# An antibody Fv against a Caenorhabditis remanei F-box associated domain protein

The surface this antibody covered was a stretch of beta strands and adjoining loops on an F-box associated domain-containing protein from Caenorhabditis remanei. It was rich in arginine and lysine, with aromatic and aliphatic side chains among the charges. Every structure and outcome here was a computational prediction, and none was measured at the bench.

Target sequence: MDSYWFTLESLLACTCTTILLWESDLENKDLDEVLKKFKTGGFPNLELLKIQSRNIKNNRTKILGMNLRELNEMVIQTDDGLKKATIRHRYGRIEMSVNSSE

Starting antibody: VH: EVQLVESGGGLVQPGGSLRLSCAASGFTLSHSLVNWVRQAPGKGLEWVGQILSGGEDITTHYAESVKGRFTISRDDSKNSLYLQMNSLKTEDTAVYYCARSALDLDKPYYWGQGTTVTVSS VL: DIVMTQTPLSLSVTPGQPASISCKSSQSLDVIHGWGDLNWVLQKPGQSPQRLIYNISNRDSGVPDRFSGSGSGTDFTLKISRVEAEDVGVYYCMQMDELPTFGQGTKLEIK

In silico complex, binder last:
Amino acid sequence: MDSYWFTLESLLACTCTTILLWESDLENKDLDEVLKKFKTGGFPNLELLKIQSRNIKNNRTKILGMNLRELNEMVIQTDDGLKKATIRHRYGRIEMSVNSSE
Amino acid sequence: EVQLVESGGGLVQPGGSLRLSCAASGFTLSHSLVNWVRQAPGKGLEWVGQILSGGEDITTHYAESVKGRFTISRDDSKNSLYLQMNSLKTEDTAVYYCARSALDLDKPYYWGQGTTVTVSS
Amino acid sequence: DIVMTQTPLSLSVTPGQPASISCKSSQSLDVIHGWGDLNWVLQKPGQSPQRLIYNISNRDSGVPDRFSGSGSGTDFTLKISRVEAEDVGVYYCMQMDELPTFGQGTKLEIK
Repeated sequence: MDSYWFTLESLLACTCTTILLWESDLENKDLDEVLKKFKTGGFPNLELLKIQSRNIKNNRTKILGMNLRELNEMVIQTDDGLKKATIRHRYGRIEMSVNSSE
Repeated sequence: EVQLVESGGGLVQPGGSLRLSCAASGFTLSHSLVNWVRQAPGKGLEWVGQILSGGEDITTHYAESVKGRFTISRDDSKNSLYLQMNSLKTEDTAVYYCARSALDLDKPYYWGQGTTVTVSS
Repeated sequence: DIVMTQTPLSLSVTPGQPASISCKSSQSLDVIHGWGDLNWVLQKPGQSPQRLIYNISNRDSGVPDRFSGSGSGTDFTLKISRVEAEDVGVYYCMQMDELPTFGQGTKLEIK
């Protein structure tokens, strides 16, 4: 039960507090789009995002202008400054923990 | 078929060096997590280190007991990994295994047959 | 490092009887705090280790259905419903939520 399929459209439309995607087909470009939406406040209720995908890997496709090594342990703040997220990446596993900035 | 074959074990004096090889067949190492695991005579399994290869990036990690003495490297032209062991101690005597995990968790976790390292004076 | 503690360290089981092995982790391996990457590995006499169970409860291909894994949080169990002679060996739990660590091993013997 821990594995299911989501489209990028479904992920981008989610208003959930926790999103867990096991064995997803998401690629670096999809993660880039998700993180960009987070920065603009597009996930107002999100507290935890975890993605496991073999298609998110160190390649030439940048995520917020960074490769996965640079993105690891990065703190990303929403444009309004109200929320921050810590990104962790290891071995096809992406974890984003969202906290209030203050 | 996926196979991992360790080689390069042998008898070495304390303070010496030895290089182990892990040759892969049936897959390429460029998208794999490979662990080195050892087992001292009559003892359990002990993790030694790992190499994660994802495209152009390579990441290695080591157990504290071997950090600074052991180095894991990759040779793509030979589809092989190496464990360079320097400043060997009698406590490093063990059978050394390489074990490969696919990024898909439901894929088999392959172990080699092991190669024996004996460190004694 | 995540410490894995197995009990018992040794079992002697009559063929056909059940066996149960416990593994406790020093921190939670659930999907909120970790990735559930808890595995069971068997090393038969004179052989290399082989994975039996991955991700807590999933059997690898070719593993008999008499083997089952369960657990959550910090407490995990491997059960063998009816032990057979071929099940002799040392069983390890292993986590890969972080840098890999093994339990001490549980030696299973037939008596």

Residues were numbered sequentially along each chain, without an antibody numbering scheme. In the starting model, CDR-L1 lay against target Leu20, Trp22, Lys50 and Arg93. Heavy-chain Leu33, Leu52 and Leu103 gathered around target Tyr91, and aspartates from both chains paired with target arginines. Each mutant was built on the running best, initially this design, and compared with it.

## Heavy-chain glycine 54 to aspartate and aspartate 106 to lysine

This double mutant looked like a better binder than the start in the prediction. In CDR-H2, Gly54 had only grazed target Asn58, whereas aspartate packed against Lys57 and Asn58 and hydrogen bonded with the latter. In CDR-H3, lysine replaced a negative charge that had sat close to target Glu23. Either change could have helped, and both were carried forward.

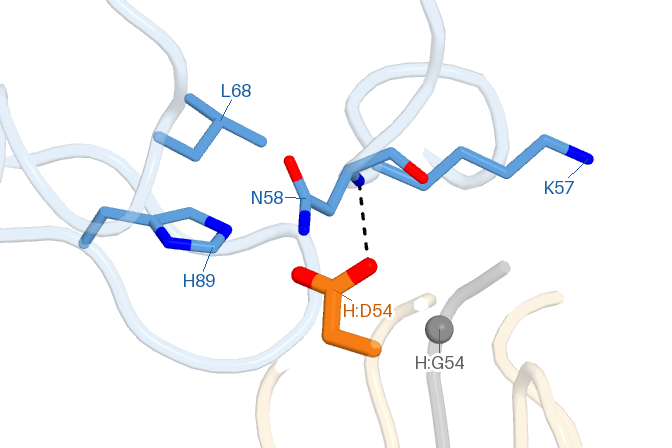
Heavy-chain glycine 54 (gray) to aspartate (orange), with target Lys57, Asn58, Leu68 and His89 in blue. Dashes in these pictures mark polar contacts in a single prediction; a bond that most other predictions lack is treated as absent in the text.

## Light-chain isoleucine 32 to tyrosine and glycine 34 to tryptophan

With these mutations, the antibody was predicted to engage the target far less strongly than the running best. Both CDR-L1 residues had made backbone hydrogen bonds to target Lys50, and the mutant could not be placed reliably. Large rings may have crowded that close approach, though I could not separate their effects.

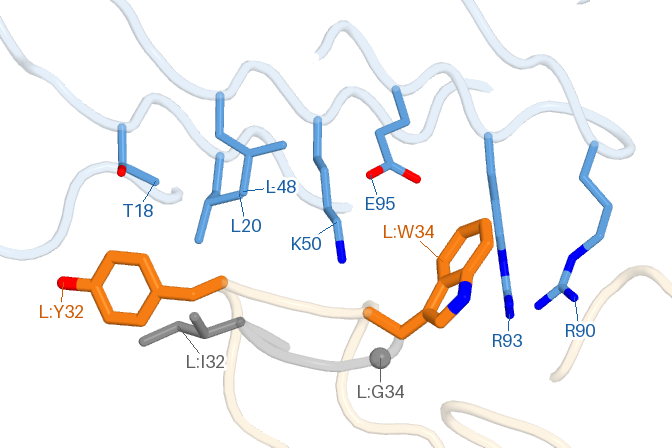
Light-chain isoleucine 32 to tyrosine and glycine 34 to tryptophan, near target Leu20, Lys50 and Arg93.

## Heavy-chain leucine 33 to isoleucine and aspartate 54 to glutamine

Computed affinity decreased for this pair. Leu33 in CDR-H1 had packed against target Tyr91 and made a backbone hydrogen bond to it, while isoleucine held no steady contact. Gln54 retained hydrogen bonding to target Asn58 but lost the aspartate's packing, and heavy-chain Gln50 switched from target Arg90 to Tyr91. Either mutation could have been responsible.

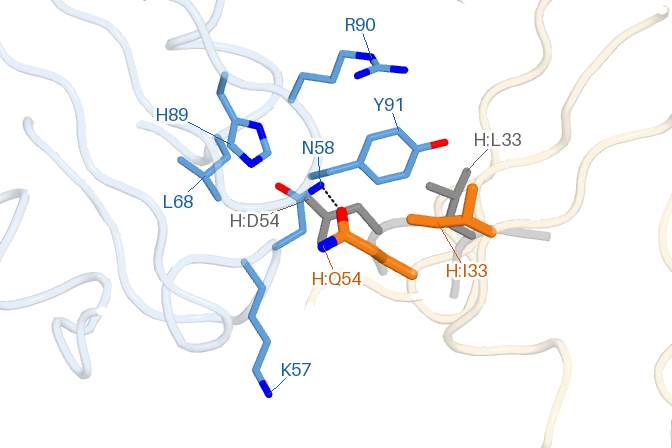
Heavy-chain leucine 33 to isoleucine and aspartate 54 to glutamine, near target Asn58, Arg90 and Tyr91.

## Light-chain tryptophan 35 to phenylalanine

The phenylalanine mutant's predicted affinity fell sharply. The tryptophan, in CDR-L1, had spanned target Trp22, Lys50, Ile51, Arg93 and Ile94, and without it no dependable binding mode emerged. A smaller ring probably could not cover that patch.

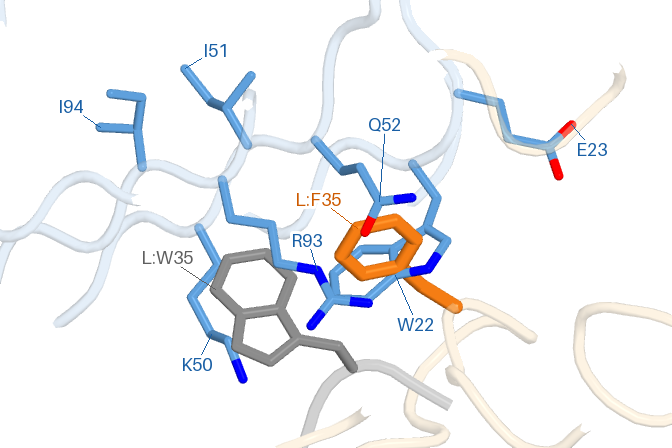
Light-chain tryptophan 35 to phenylalanine, overlaid on the earlier pose, with target Trp22, Lys50 and Arg93.

## Heavy-chain aspartate 54 to glutamate and light-chain aspartate 37 to leucine

This combination was modelled as a much worse binder, with an uncertain position on the target. Light-chain Asp37 had formed a salt bridge with target Arg93, which leucine could not do. Glutamate kept the heavy-chain charge but may have been too long for the fit against target Asn58.

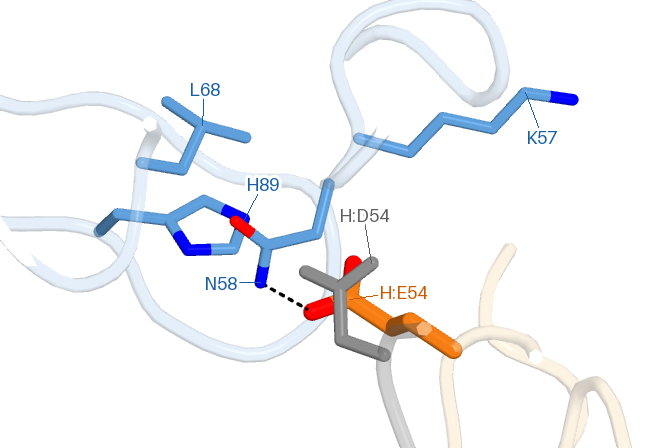
Heavy-chain aspartate 54 to glutamate, beside target Lys57, Asn58 and His89.

## Heavy-chain histidine 31 to aspartate and light-chain isoleucine 32 to leucine

Predicted engagement was far weaker with these two mutations. Heavy-chain His31 had rested on target Lys57, and light-chain Ile32 had made a backbone hydrogen bond to target Lys50. An aspartate near a lysine and a swap between isomers both seemed chemically reasonable, and the mutant gave no trustworthy complex to explain the loss.

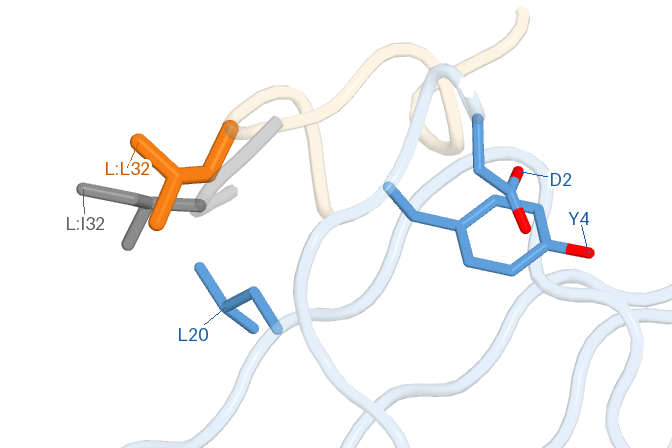
Light-chain isoleucine 32 to leucine, with target Asp2, Tyr4 and Leu20.

## Heavy-chain glutamate 56 to alanine and aspartate 104 to asparagine

Computed affinity dropped steeply when both acids were replaced, and the placement became unreliable. Glu56 in CDR-H2 had only brushed target Asn58, but Asp104 in CDR-H3 had formed a salt bridge with target Arg54. I suspected that ion pair, although both mutations removed negative charge facing a basic surface.

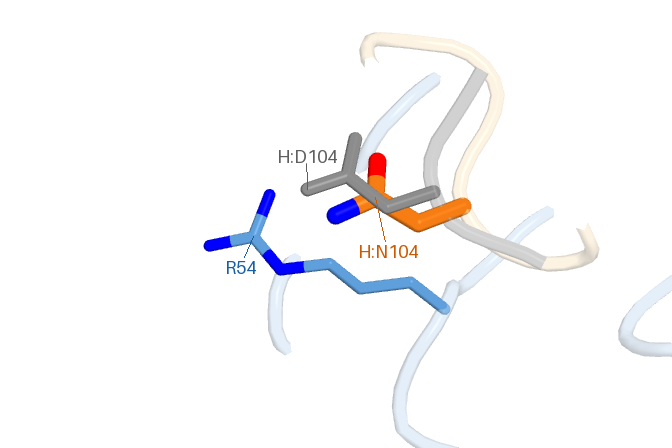
Heavy-chain aspartate 104 to asparagine, overlaid on the earlier pose, with target Arg54.

## Heavy-chain leucine 33 to valine and light-chain valine 31 to leucine

This mutant's expected affinity was much lower, and its contacts could not be assigned. Heavy-chain Leu33 had lain against target Tyr91, and light-chain Val31 against target Leu20 and Trp22. Both replacements were still hydrophobic, which suggested that shape mattered at one or both sites.

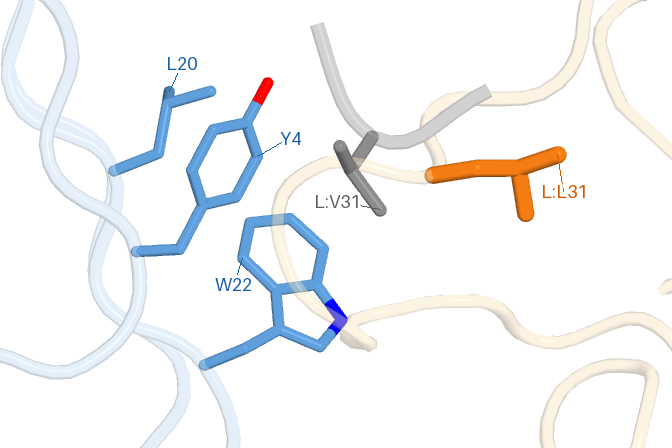
Light-chain valine 31 to leucine, overlaid on the earlier pose, with target Tyr4, Leu20 and Trp22.

## Heavy-chain histidine 31 to tryptophan

The tryptophan mutant looked like a better binder in the model and became the running best. Old and new rings alike packed against target Lys57 from CDR-H1. The broader indole plausibly covered more of the lysine's aliphatic stem, a surface that the aspartate tried earlier could not have offered.

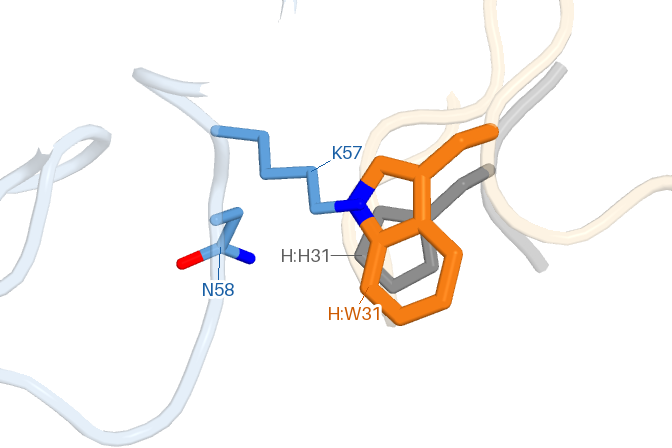
Heavy-chain histidine 31 to tryptophan, beside target Lys57 and Asn58.

## Heavy-chain aspartate 54 to glycine

With glycine restored, the antibody was predicted to engage the target far less strongly. Asp54 had packed against and hydrogen bonded with target Asn58, and the revertant had no well-defined pose. This isolated the aspartate's value in the current background, although the contacts did not explain why the starting design had held a pose with glycine.

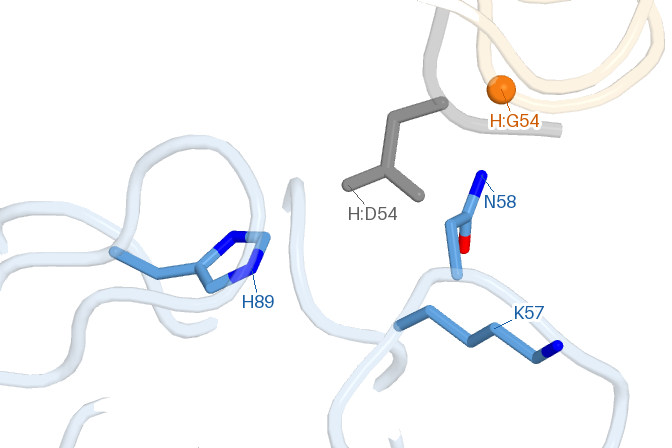
Heavy-chain aspartate 54 to glycine, overlaid on the earlier pose, with target Lys57, Asn58 and His89.

## Heavy-chain aspartate 54 to glutamine and light-chain glycine 34 to tyrosine

Modelled affinity decreased greatly for this pair, and no convincing complex formed. Glutamine may have disturbed the heavy-chain fit at target Asn58, while tyrosine added bulk where the light-chain backbone had met target Lys50. Both readings agreed with earlier mutants, but neither was tested alone.

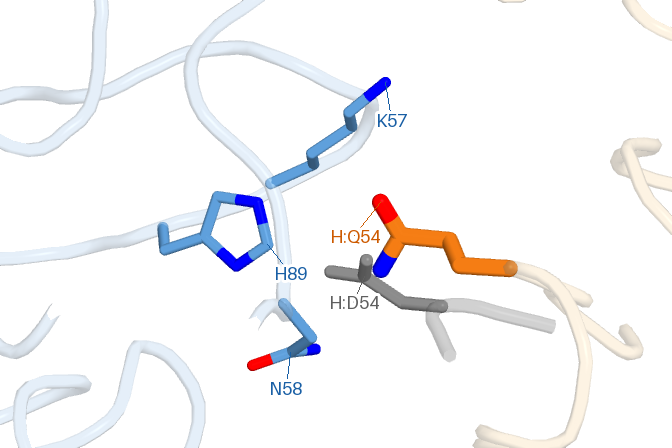
Heavy-chain aspartate 54 to glutamine, beside target Lys57, Asn58 and His89.

## Light-chain valine 31 to proline

The proline mutant's predicted affinity increased, and it became the running best. Like valine, proline packed against target Leu20 and Trp22 and made a backbone hydrogen bond to Lys50, while neighbouring light-chain Ile32 lost its own bond to that lysine. The contacts therefore did not explain the gain. Proline may have stiffened CDR-L1 in a suitable conformation while staying more compact than leucine.

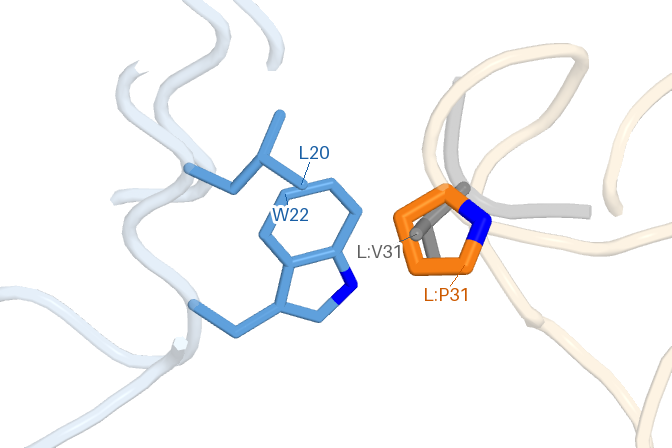
Light-chain valine 31 to proline, against target Leu20 and Trp22.

## Heavy-chain serine 32 to tryptophan

This mutant was modelled as a worse binder than the running best. Tryptophan, like serine, only skimmed target Tyr91, so the added bulk in CDR-H1 bought no real packing. Elsewhere, heavy-chain Lys106 lost a salt bridge with target Glu23 while heavy-chain Asp57 gained one with target Arg69, perhaps reflecting a shift in how the antibody sat.

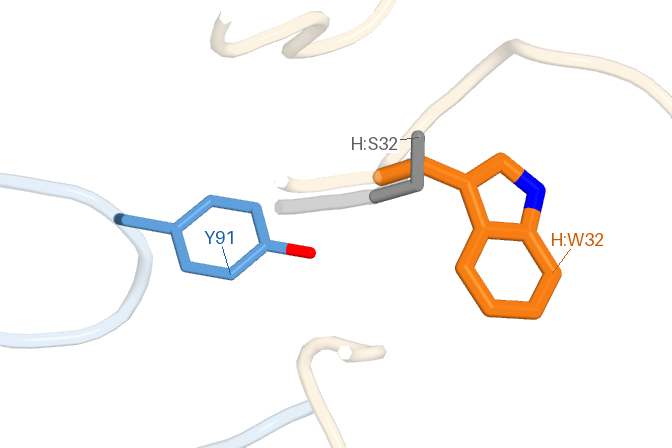
Heavy-chain serine 32 to tryptophan, near target Tyr91.

## Light-chain tryptophan 35 to leucine

With leucine here, computed engagement was far weaker and the pose was unresolved. In the running best, the tryptophan packed against target Trp22, Lys50, Ile51, Gln52 and Arg93, with a backbone hydrogen bond to Trp22. Leucine presumably lacked the flat area to bridge those residues.

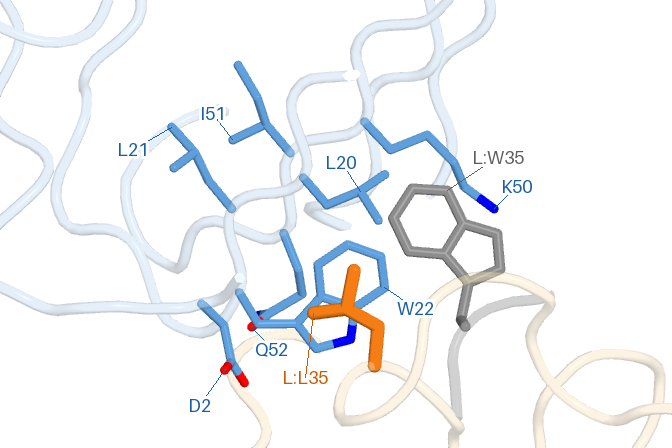
Light-chain tryptophan 35 to leucine, overlaid on the earlier pose, with target Trp22, Lys50 and Gln52.

## Light-chain tryptophan 35 to isoleucine

Predicted affinity fell far below the running best with isoleucine too. The same tryptophan contacts were at stake, and again the antibody found no reliable placement. Together with phenylalanine and leucine, this argued that the site needed the size and shape of the indole as well as its hydrophobicity.

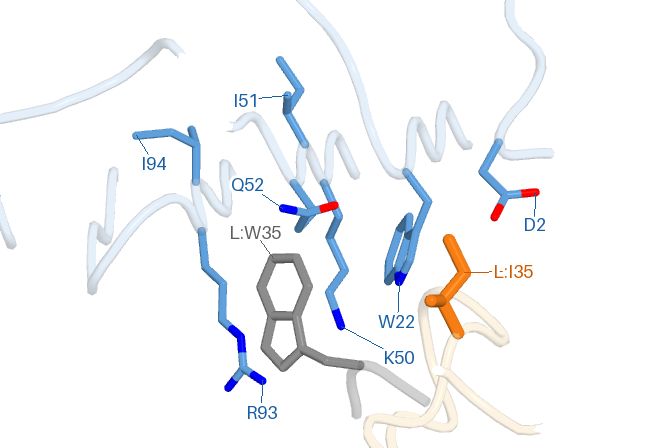
Light-chain tryptophan 35 to isoleucine, overlaid on the earlier pose, with target Trp22, Lys50 and Arg93.

## Light-chain isoleucine 32 to leucine

The leucine mutant's expected affinity was roughly maintained, and the running best kept isoleucine. Both side chains made only glancing contact with target Thr18, Leu48 and Lys50. That tolerance pointed to heavy-chain histidine 31 to aspartate as the likelier cause of the earlier paired loss, though the background had since changed.

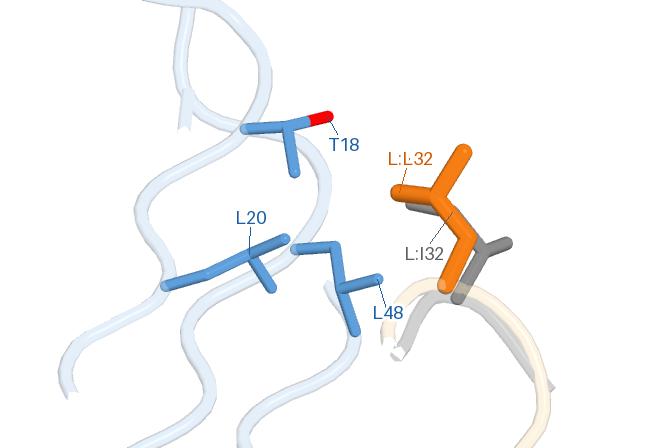
Light-chain isoleucine 32 to leucine, near target Thr18, Leu20 and Leu48.

## Heavy-chain glutamine 50 to leucine

This mutant looked like a far worse binder in the prediction. Gln50 in CDR-H2 had hydrogen bonded to target Arg90, whereas leucine merely grazed Tyr91. Heavy-chain Leu33 also lost its hold on target Tyr91, and heavy-chain Leu52 came away from target Arg90. The amide probably helped to position that target loop against the surrounding leucines.

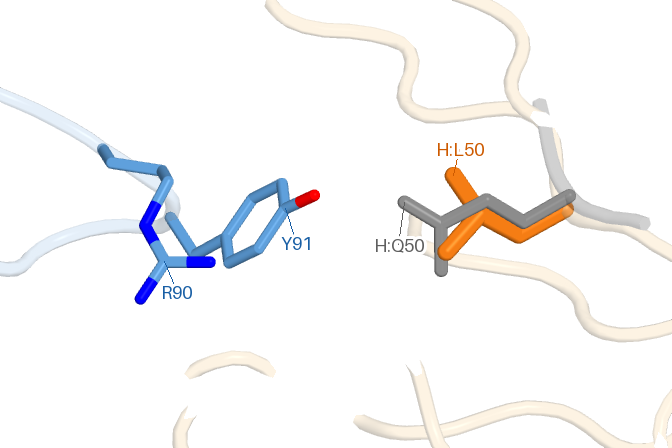
Heavy-chain glutamine 50 to leucine, beside target Arg90 and Tyr91.

## The overall best design and what the target favored

The best design carried heavy-chain histidine 31 to tryptophan, glycine 54 to aspartate and aspartate 106 to lysine, together with light-chain valine 31 to proline. It was predicted to bind far better than the start, with moderate confidence in the modelled interface.

Final antibody: VH: EVQLVESGGGLVQPGGSLRLSCAASGFTLSWSLVNWVRQAPGKGLEWVGQILSDGEDITTHYAESVKGRFTISRDDSKNSLYLQMNSLKTEDTAVYYCARSALDLKKPYYWGQGTTVTVSS VL: DIVMTQTPLSLSVTPGQPASISCKSSQSLDPIHGWGDLNWVLQKPGQSPQRLIYNISNRDSGVPDRFSGSGSGTDFTLKISRVEAEDVGVYYCMQMDELPTFGQGTKLEIK

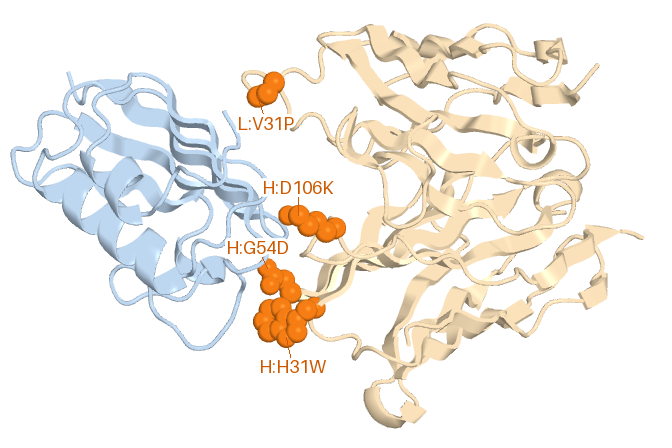
The whole final complex, with the target pale blue, the antibody pale orange and the side chains that differ from the start as orange spheres.

On the light chain, the predictions favored tryptophan at 35 across the target's Trp22 and Lys50 patch, and a compact proline at 31 against target Leu20 and Trp22. They also supported keeping light-chain Gly34 small beside target Lys50 and light-chain Asp37 acidic beside target Arg93, although that evidence came only from double mutants.

On the heavy chain, they favored a broad aromatic at 31 over target Lys57, aspartate at 54 against target Asn58, and a hydrogen-bonding glutamine at 50 facing target Arg90. Heavy-chain leucines 33, 52 and 103 surrounded target Tyr91, while heavy-chain Asp104 and Lys106 complemented target Arg54 and Glu23, respectively, though none of these was tested alone.

The changes to avoid were shrinking light-chain Trp35, stripping the polar groups from heavy-chain 50 or 54, and adding bulk at heavy-chain 32 or, less certainly, light-chain 34. Overall, the predictions favored broad rings laid over the target's long basic side chains, with closely fitted hydrogen bonds and complementary charges around them.